# Mutating an antibody against a MerR-type domain protein

The target is a protein from Alphaproteobacteria that contains a MerR-type helix-turn-helix domain. The site covers its arginine-rich N-terminal loop, short strands, a second loop and parts of nearby helices.

Target sequence: MARSRIIYTLKEVAEMIGENLELIEEVTANSDNISEGELLYVRDGSEYGTKGLTENGVDELQNLLADIRTWDGGIRQFLVDEQCDPDVVERVMADEMKRGL

Starting antibody Fv: VH: EVQLVESGGGLVQPGGSLRLSCAASGFTFSDYYMNWVRQAPGKGLEWVGEIVNELNGYTTHYAESVKGRFTISRDDSKNSLYLQMNSLKTEDTAVYYCARDDIFRNELGESTSSLDPWGQGTTVTVSS VL: DIVMTQTPLSLSVTPGQPASISCKSSQSLKTRNGVSVLNWVLQKPGQSPQRLIYEASNRFSGVPDRFSGSGSGTDFTLKISRVEAEDVGVYYCMQSKTDLTFGQGTKLEIK

Backbone model:
């Protein structure tokens, strides 16, 4: 598979694929969830840049989220297992309900 | 003025090794991805490989034709890019350019790239 | 790899006349947002390559407006409305969606 050079910020990914930004941030905080080289930092004028995903990274994220939603406890249990801040878990799950996910 | 200057080209026999250098000036070198592109005599441009910036851990990627034989490295403290070429073949004969990856965000927020500037090139001849 | 195919490979043009160069890619160059990441590059005789066009149709600063790019997806065209002597050189299309690949080049000459 050819390596993609096109990189999207996590905010853009969230809008593009219709996912909650904090969910995507939590999934990508663990670099083991995305193949090496598909999660990168993009210069945007900030001191440390911002995280982004390649086109292949977006595909991996979508596939992972689809899989998680078939697991016992779904997104909620996944976030708990990732030791996500409880306040973030509740915001994500509230947004999931609003989007019918 | 943003400048790139390649050096280290020369005549080498098949199976030999050669190290090319690219001296950068006029920009914050450690922020940018860097590329090597080559041009065989009378032929078109061929991408050789890239090295990413410090923020992304200096990982490298190579064209299949050079993978395993060429190694790209950089020394940000010296504003320098390097191409170590081993197991050279006659088909590696070319002018080798270094080029800065001028990554920019388009109006849709996608990070895309364009090569600018290019150096003047350094000539490698692999011949017995 | 994405294969880039240019036609013609050589073009001889009377000064002041138009020129047109075609570039086709083996795969779509569209991003998820529909932008075609196709570049045009010029290498004048004895010089290093220089960038002309990005994202199929946008000129870089300093590029004369007689140069125009068009196309999307897999089919692209570079046009020069009135060829001048300084336009002589080899024109390459280059895709930047994946590891960079170039067309074979189109040599533009004045006859």
């Amino acid at each position: 598979m050819a390596r993609s050079r096109i990189i999207y910020t996590l905010k853009e990914v969230a809008e593009m694929i219709g996912e909650n930004l904090e969910l995507i941030e939590e999934v990508t905080a663990n670099s083991d969830n995305i193949s090496e080289g598909e999660l990168l930092y993009v210069r945007d004028g900030s001191e440390y840049g911002t995280k982004g995903l390649t086109e292949n990274g977006v595909d991996e994220l979508q596939n992972l989220l689809a899989d998680i939603r078939t697991w016992d406890g779904g997104i909620r249990q996944f976030l708990v297992d990732e030791q996500c801040d409880p306040d973030v878990v509740e915001r994500v799950m509230a947004d999931e309900m609003k989007r019918g996910l | 003025e943003v400048q790139l200057v390649e050096s280290g080209g020369g005549l080498v026999q098949p199976g030999g090794s050669l190290r090319l250098s690219c001296a950068a000036s006029g920009f914050t070198f450690s922020d940018y991805y860097m590329n090597w592109v080559r041009q065989a005599p009378g032929k078109g441009l061929e991408w050789v490989g890239e090295i990413v910036n410090e923020l992304n851990g200096y990982t490298t990627h190579y064209a299949e034709s050079v993978k395993g034989r060429f190694t790209i490295s950089r020394d940000d403290s010296k504003n320098s890019l390097y191409l170590q070429m081993n197991s050279l073949k006659t088909e590696d004969t070319a002018v080798y350019y270094c080029a800065r990856d001028d990554i920019f965000r388009n109006e849709l927020g996608e990070s895309t790239s364009s090569l600018d500037p290019w150096g003047q090139g350094t000539t490698v001849t692999v011949s017995s | 790899d994405i294969v880039m195919t240019q036609t013609p490979l050589s073009l001889s043009v009377t000064p002041g006349q138009p020129a047109s160069i075609s570039c086709k890619s083996s795969q779509s160059l569209k991003t998820r947002n529909g932008v075609s990441v196709l570049n045009w590059v010029l290498q004048k005789p004895g010089q290093s390559p220089q960038r002309l066009i990005y994202e199929a149709s946008n000129r870089f600063s300093g590029v004369p407006d007689r140069f125009s790019g068009s196309g999307s997806g897999t089919d692209f065209t570079l046009k020069i409305s009135r060829v001048e002597a300084e336009d002589v050189g080899v024109y390459y299309c280059m895709q930047s969606k994946t590891d960079l690949t170039f067309g074979q080049g189109t040599k533009l000459e004045i006859k």

All structures and binding effects here are computed predictions, not laboratory measurements. Residues are numbered sequentially along each chain, not by an antibody scheme.

## Heavy Ser111Tyr

Does heavy Ser111Tyr make the antibody bind better or worse than the starting design?

Neither; predicted binding is about equal. This CDR-H3 position keeps its backbone hydrogen bond with target Ile7, and the ring adds packing on target Thr9 and Val42. Light Asp99 loses its salt bridge to target Arg3, which may offset the gain.

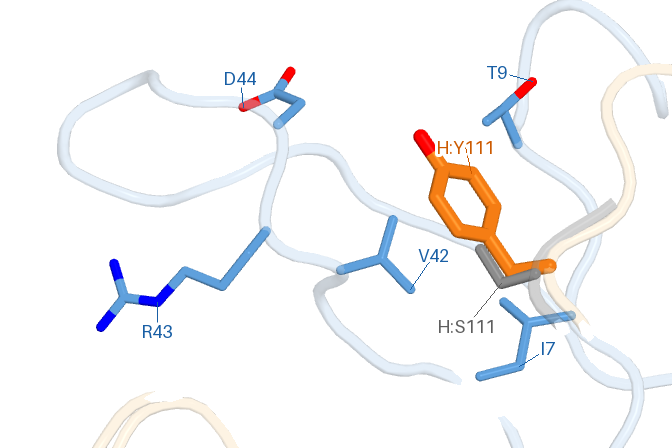
Heavy Ser111Tyr near target Ile7, Thr9 and Val42, with the old side chain gray, the new one orange and target residues blue. Each close-up shows one of several predicted models, with close polar atoms joined by dashes; the text counts only contacts that most of the models share.

## Heavy Asn56Tyr

Is there any binding benefit from heavy Asn56Tyr?

None; it is predicted to be a severe liability. In CDR-H2, the asparagine rests against target Leu40 and hydrogen-bonds to the backbone of target Tyr41. A bulky ring probably cannot reproduce that close polar fit, though the mutant cannot be placed reliably, so its contacts are unknown.

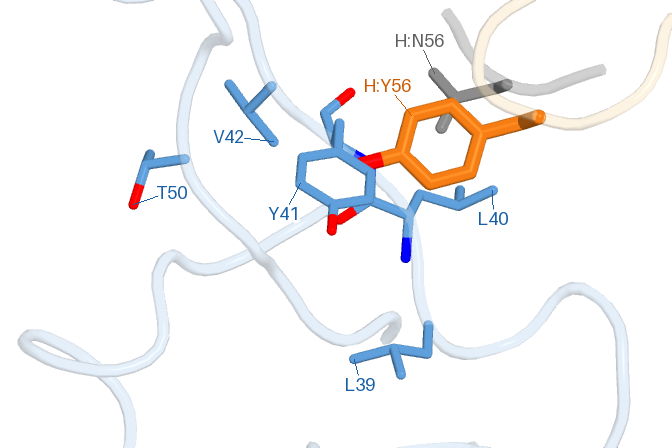
Heavy Asn56Tyr laid onto the earlier design's pose, near target Leu40, Tyr41 and Val42.

## Heavy Asp101Glu

Would heavy Asp101Glu count as affinity maturation?

No, modelled affinity stays flat. Either acid at this CDR-H3 position forms a salt bridge with target Arg5. Heavy Ser113 loses its hydrogen bond to that arginine, while heavy Asp31 gains contact with target Arg43.

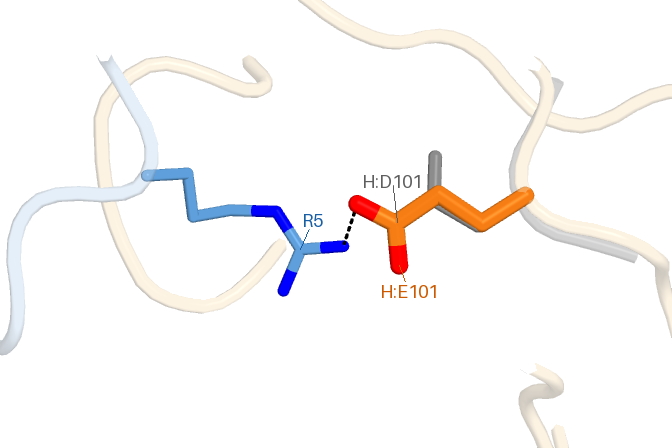
Heavy Asp101Glu beside target Arg5.

## Light Thr98Leu

Is light Thr98Leu an upgrade?

No, more of a predicted sidegrade. In CDR-L3, threonine lies against target Ala2 and Arg3, whereas leucine meets Ala2 and Ser4, apparently an even trade. Heavy Leu55 also reaches target Tyr48, to no evident advantage.

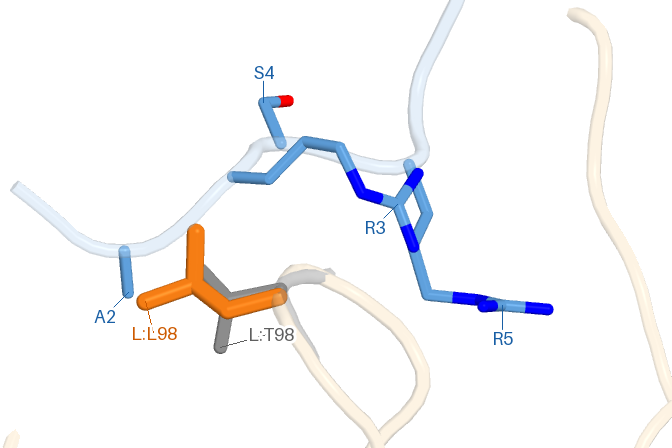
Light Thr98Leu beside target Ala2, Arg3 and Ser4.

## Light Leu100Lys

Does light Leu100Lys leave binding better or worse than in the best design so far?

Worse, by prediction. The CDR-L3 leucine packs against target Arg5, and lysine puts a positive charge next to that positive side chain. Repulsion is the likely cause. Light Arg32 also loses packing on target Tyr8, and new hydrogen bonds from CDR-L1 to target Tyr8 and Glu55 do not compensate.

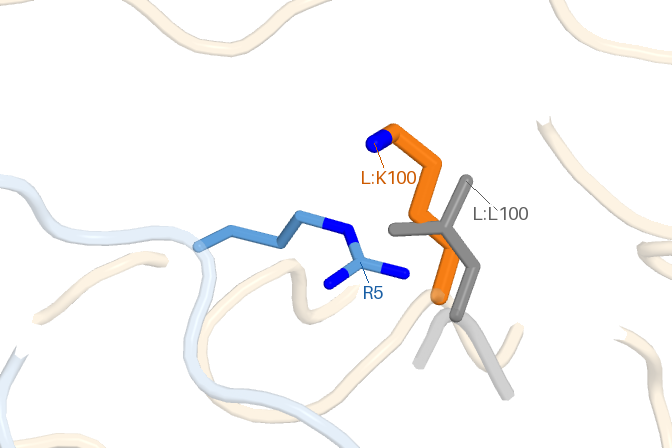
Light Leu100Lys beside target Arg5.

## Heavy Glu110Arg

Does binding gain anything from heavy Glu110Arg?

No benefit and no harm are predicted. This CDR-H3 glutamate leans on target Tyr8. Arginine gives that up and only grazes target Glu12, forming no salt bridge despite the opposite charges. Light Arg32 adds a backbone hydrogen bond to target Glu55.

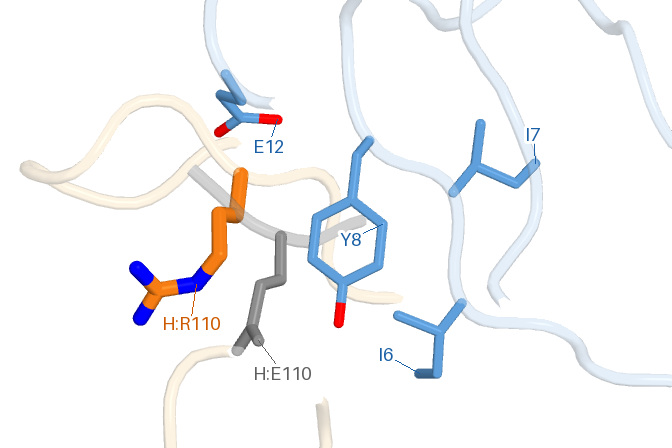
Heavy Glu110Arg near target Tyr8 and Glu12.

## Heavy Thr112Val

Would heavy Thr112Val mature affinity?

No, computed affinity holds level. Neither residue keeps a steady hold on the target from this CDR-H3 position, which may be why the hydroxyl is dispensable. Light Arg32 gains hydrogen bonds to target Glu55 and Gln62 without shifting the outcome.

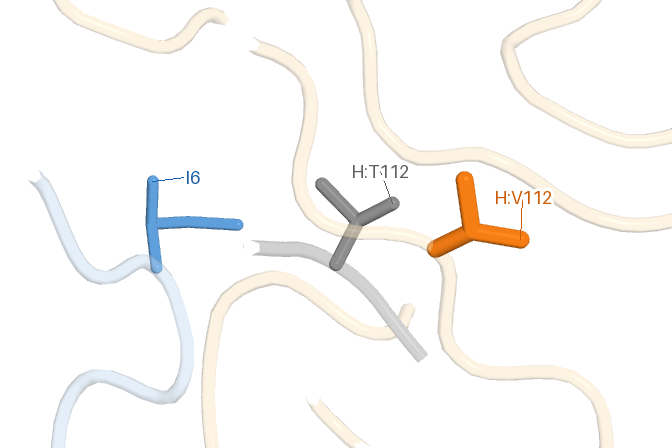
Heavy Thr112Val near target Ile6.

## Heavy Glu110Gln

Does heavy Glu110Gln upgrade the design?

No, it is modelled as a sideways step. Glutamine preserves the packing on target Tyr8 and adds a backbone hydrogen bond to target Glu12, while heavy Asp31 and light Arg32 also gain contacts. Since acidic, basic and neutral residues fare alike, charge seems unimportant here.

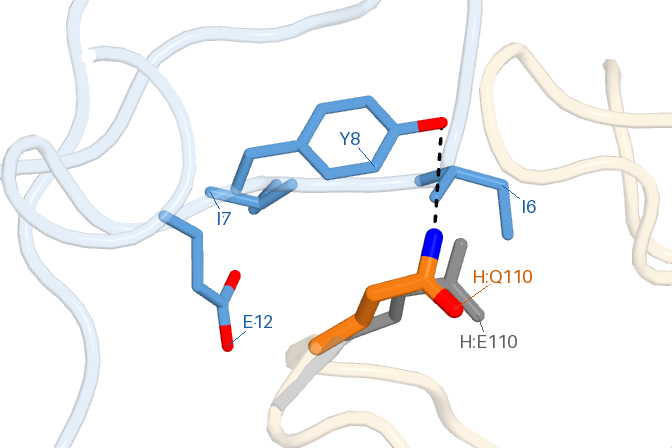
Heavy Glu110Gln near target Tyr8 and Glu12.

## Light Asn33Lys

Is binding better or worse with light Asn33Lys?

Better, the prediction says. In CDR-L1, asparagine only brushes target Tyr8, while lysine packs against both Tyr8 and Met16. Its long aliphatic stem probably reaches a surface that asparagine is too short to cover. Neighbouring light Arg32 gains a backbone hydrogen bond to target Glu55, but so it did in mutants that brought no improvement. This mutant replaces the starting design as the best design so far.

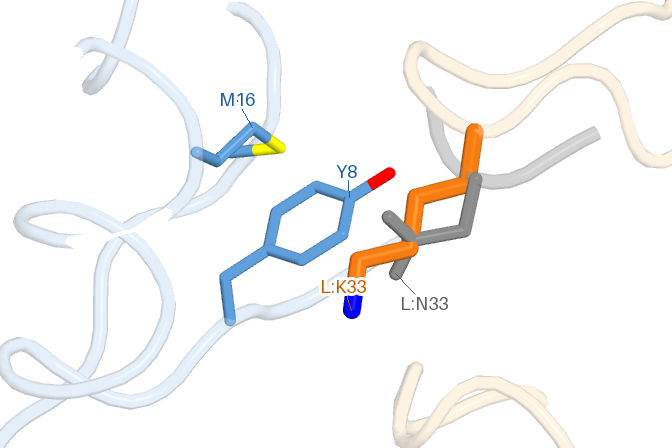
Light Asn33Lys beside target Tyr8 and Met16.

## Light Ser96Thr

Any binding benefit from light Ser96Thr?

Neither benefit nor harm is expected. Both residues sit in CDR-L3 at the very edge of contact with target Arg5 and Ile6, so the added methyl group seems to have little to do. Light Asp99 loses a backbone hydrogen bond with target Arg3.

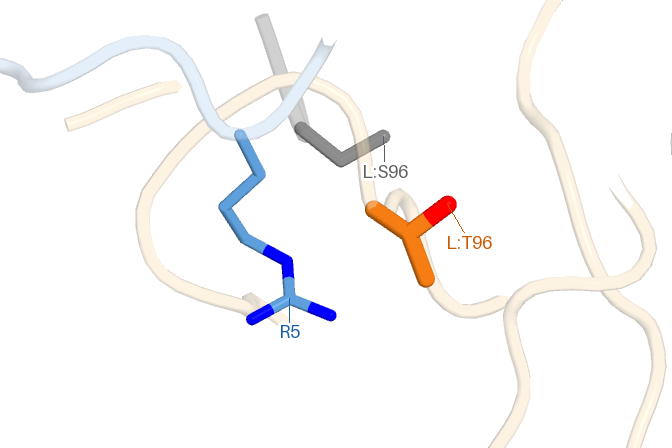
Light Ser96Thr near target Arg5.

## Heavy Ser113Thr

Is heavy Ser113Thr an affinity-maturing mutation?

No, predicted affinity is about the same. Both side chains offer a hydroxyl, and this CDR-H3 position keeps its hydrogen bond to target Arg5.

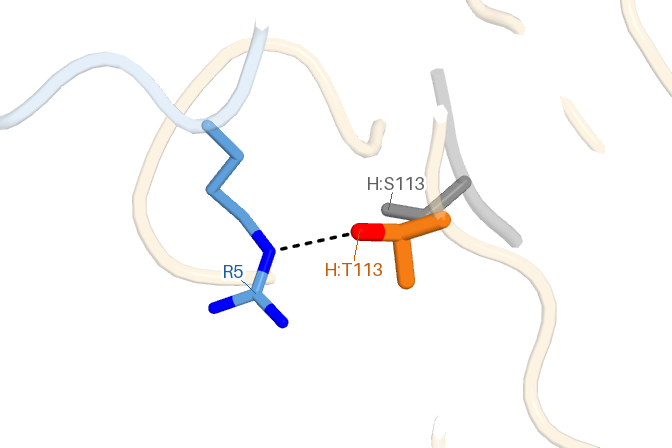
Heavy Ser113Thr beside target Arg5.

## Light Thr98Ser

Would light Thr98Ser be an upgrade?

No, it computes as a sidegrade. The smaller serine gives up threonine's packing on target Ala2 and Arg3 and merely skims Arg3 and Arg5. Light Asp99 also loses its backbone hydrogen bond with target Arg3. With serine, threonine and leucine all tolerated, this side chain probably contributes little.

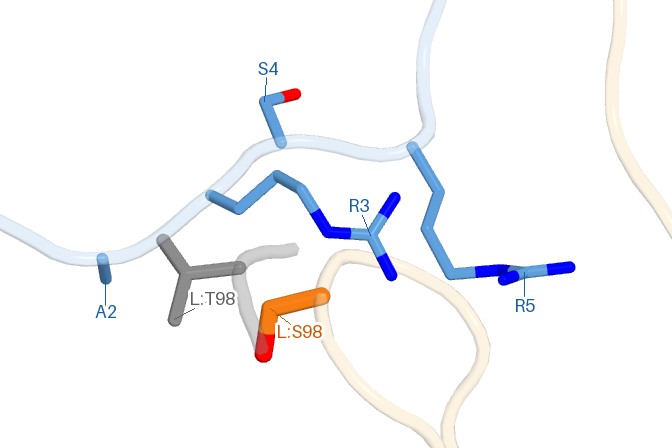
Light Thr98Ser near target Ala2, Arg3 and Arg5.

## Light Thr31Asn

Does the light Thr31Asn mutant bind better or worse than the best design so far?

Neither; modelled binding looks about equal. This CDR-L1 position still touches target Ile6 and now meets target Tyr8, but heavy Glu110 loses its hold on that tyrosine. At target Arg43, heavy Tyr32 gains contacts and heavy Asp102 takes over a salt bridge from heavy Asp31. The gains and losses may cancel.

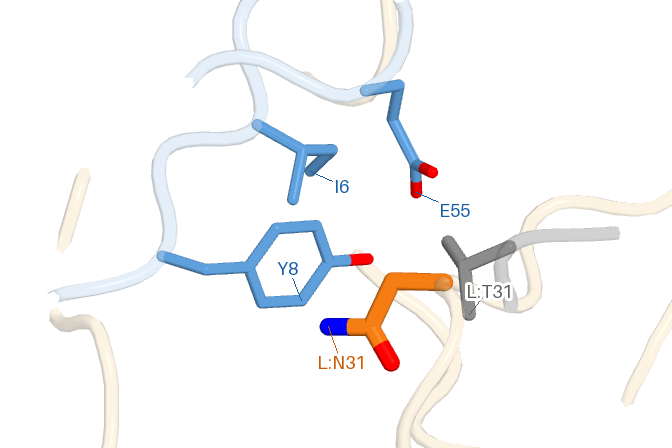
Light Thr31Asn near target Ile6, Tyr8 and Glu55.

## Heavy Asn53Asp

Does heavy Asn53Asp bring any binding benefit?

Yes, a predicted benefit. The CDR-H2 asparagine has no lasting target contact, whereas aspartate forms a salt bridge with target Arg43. The two side chains are nearly the same shape, so the negative charge is the likely reason. Heavy Asp31 adds a backbone hydrogen bond to the same arginine, and heavy Leu55 packs against it. The mutation is carried forward alongside light Asn33Lys.

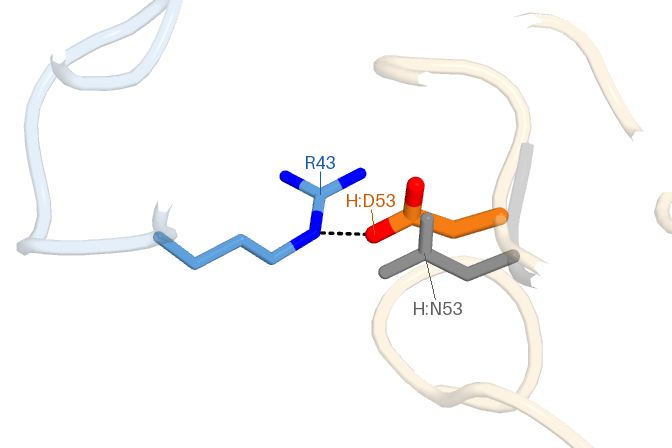
Heavy Asn53Asp beside target Arg43.

## Heavy Asp101Glu on light Asn33Lys + heavy Asn53Asp

Would heavy Asp101Glu mature affinity in this background?

No, expected affinity again stays flat. The salt bridge to target Arg5 persists, and heavy Ser113 again loses its hydrogen bond there. CDR-L3 trades a salt bridge with target Arg3 for contacts with target Ala2 and Arg5. Either length of acid appears to serve, and aspartate stays.

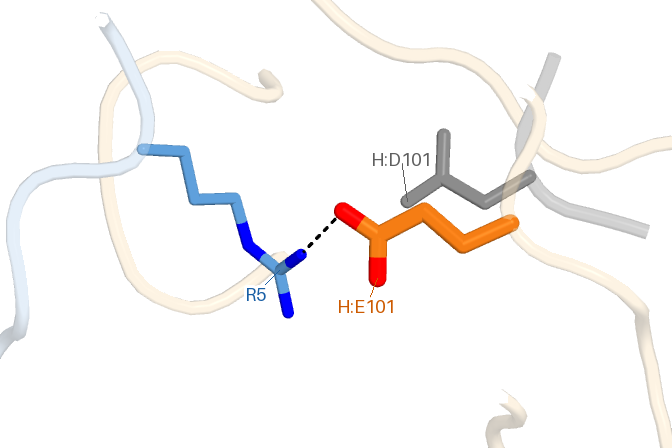
Heavy Asp101Glu beside target Arg5.

## Heavy Ser111Tyr on light Asn33Lys + heavy Asn53Asp

Is heavy Ser111Tyr an upgrade in this background?

Yes, a large predicted upgrade, and it is kept. Serine here already packs against target Ile7 and shares a backbone hydrogen bond with it. Tyrosine retains both and extends to target Val42, plausibly covering more hydrophobic surface, while light Thr98 loses contact with target Arg3.

The same mutation is neutral in the starting design, where the ring also reaches target Val42 but packs on Thr9 rather than Ile7, and a salt bridge is lost elsewhere. The two retained mutations may help seat the ring, though the contacts do not fully explain so large a difference.

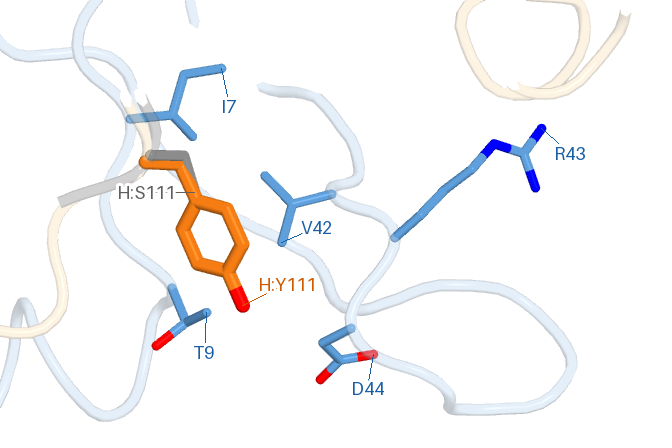
Heavy Ser111Tyr near target Ile7, Thr9 and Val42.

## Light Asn33Lys + heavy Asn53Asp + heavy Ser111Tyr

Which design comes out best overall?

This triple mutant does. It is predicted to bind far better than the starting design, and its interface is modelled with confidence.

Final sequence: VH: EVQLVESGGGLVQPGGSLRLSCAASGFTFSDYYMNWVRQAPGKGLEWVGEIVDELNGYTTHYAESVKGRFTISRDDSKNSLYLQMNSLKTEDTAVYYCARDDIFRNELGEYTSSLDPWGQGTTVTVSS VL: DIVMTQTPLSLSVTPGQPASISCKSSQSLKTRKGVSVLNWVLQKPGQSPQRLIYEASNRFSGVPDRFSGSGSGTDFTLKISRVEAEDVGVYYCMQSKTDLTFGQGTKLEIK

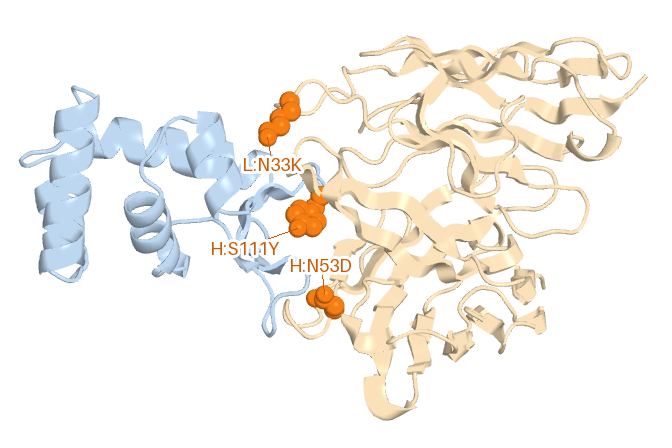
The whole final complex, with the target pale blue, the antibody pale orange and the side chains of light Asn33Lys + heavy Asn53Asp + heavy Ser111Tyr as orange spheres.

What does this target want from a binder?

The predictions favor acids facing its arginines: heavy Glu50 at target Arg3 and Arg5, aspartate or glutamate at heavy position 101 for Arg5, and heavy Asp31 and Asp53 at target Arg43. Backbone hydrogen bonds hold the target's N-terminal stretch, pairing light Asp99, light Lys97 and heavy Tyr111 with target Arg3, Arg5 and Ile7, respectively.

In CDR-L1 they favor long, positive side chains. In the final model, light Arg32 and Lys33 both lie against target Tyr8 and Met16, and they form salt bridges with target Asp59 and Glu12, respectively. Tyrosine at heavy position 111, covering target Ile7 and Val42, is favored once light Lys33 and heavy Asp53 are present. Light position 98 and heavy position 110 tolerate varied side chains.

The predictions argue against a bulky ring at heavy position 56, where a compact asparagine bonds to the target backbone, and against a positive charge at light position 100, where a nonpolar leucine lies beside target Arg5.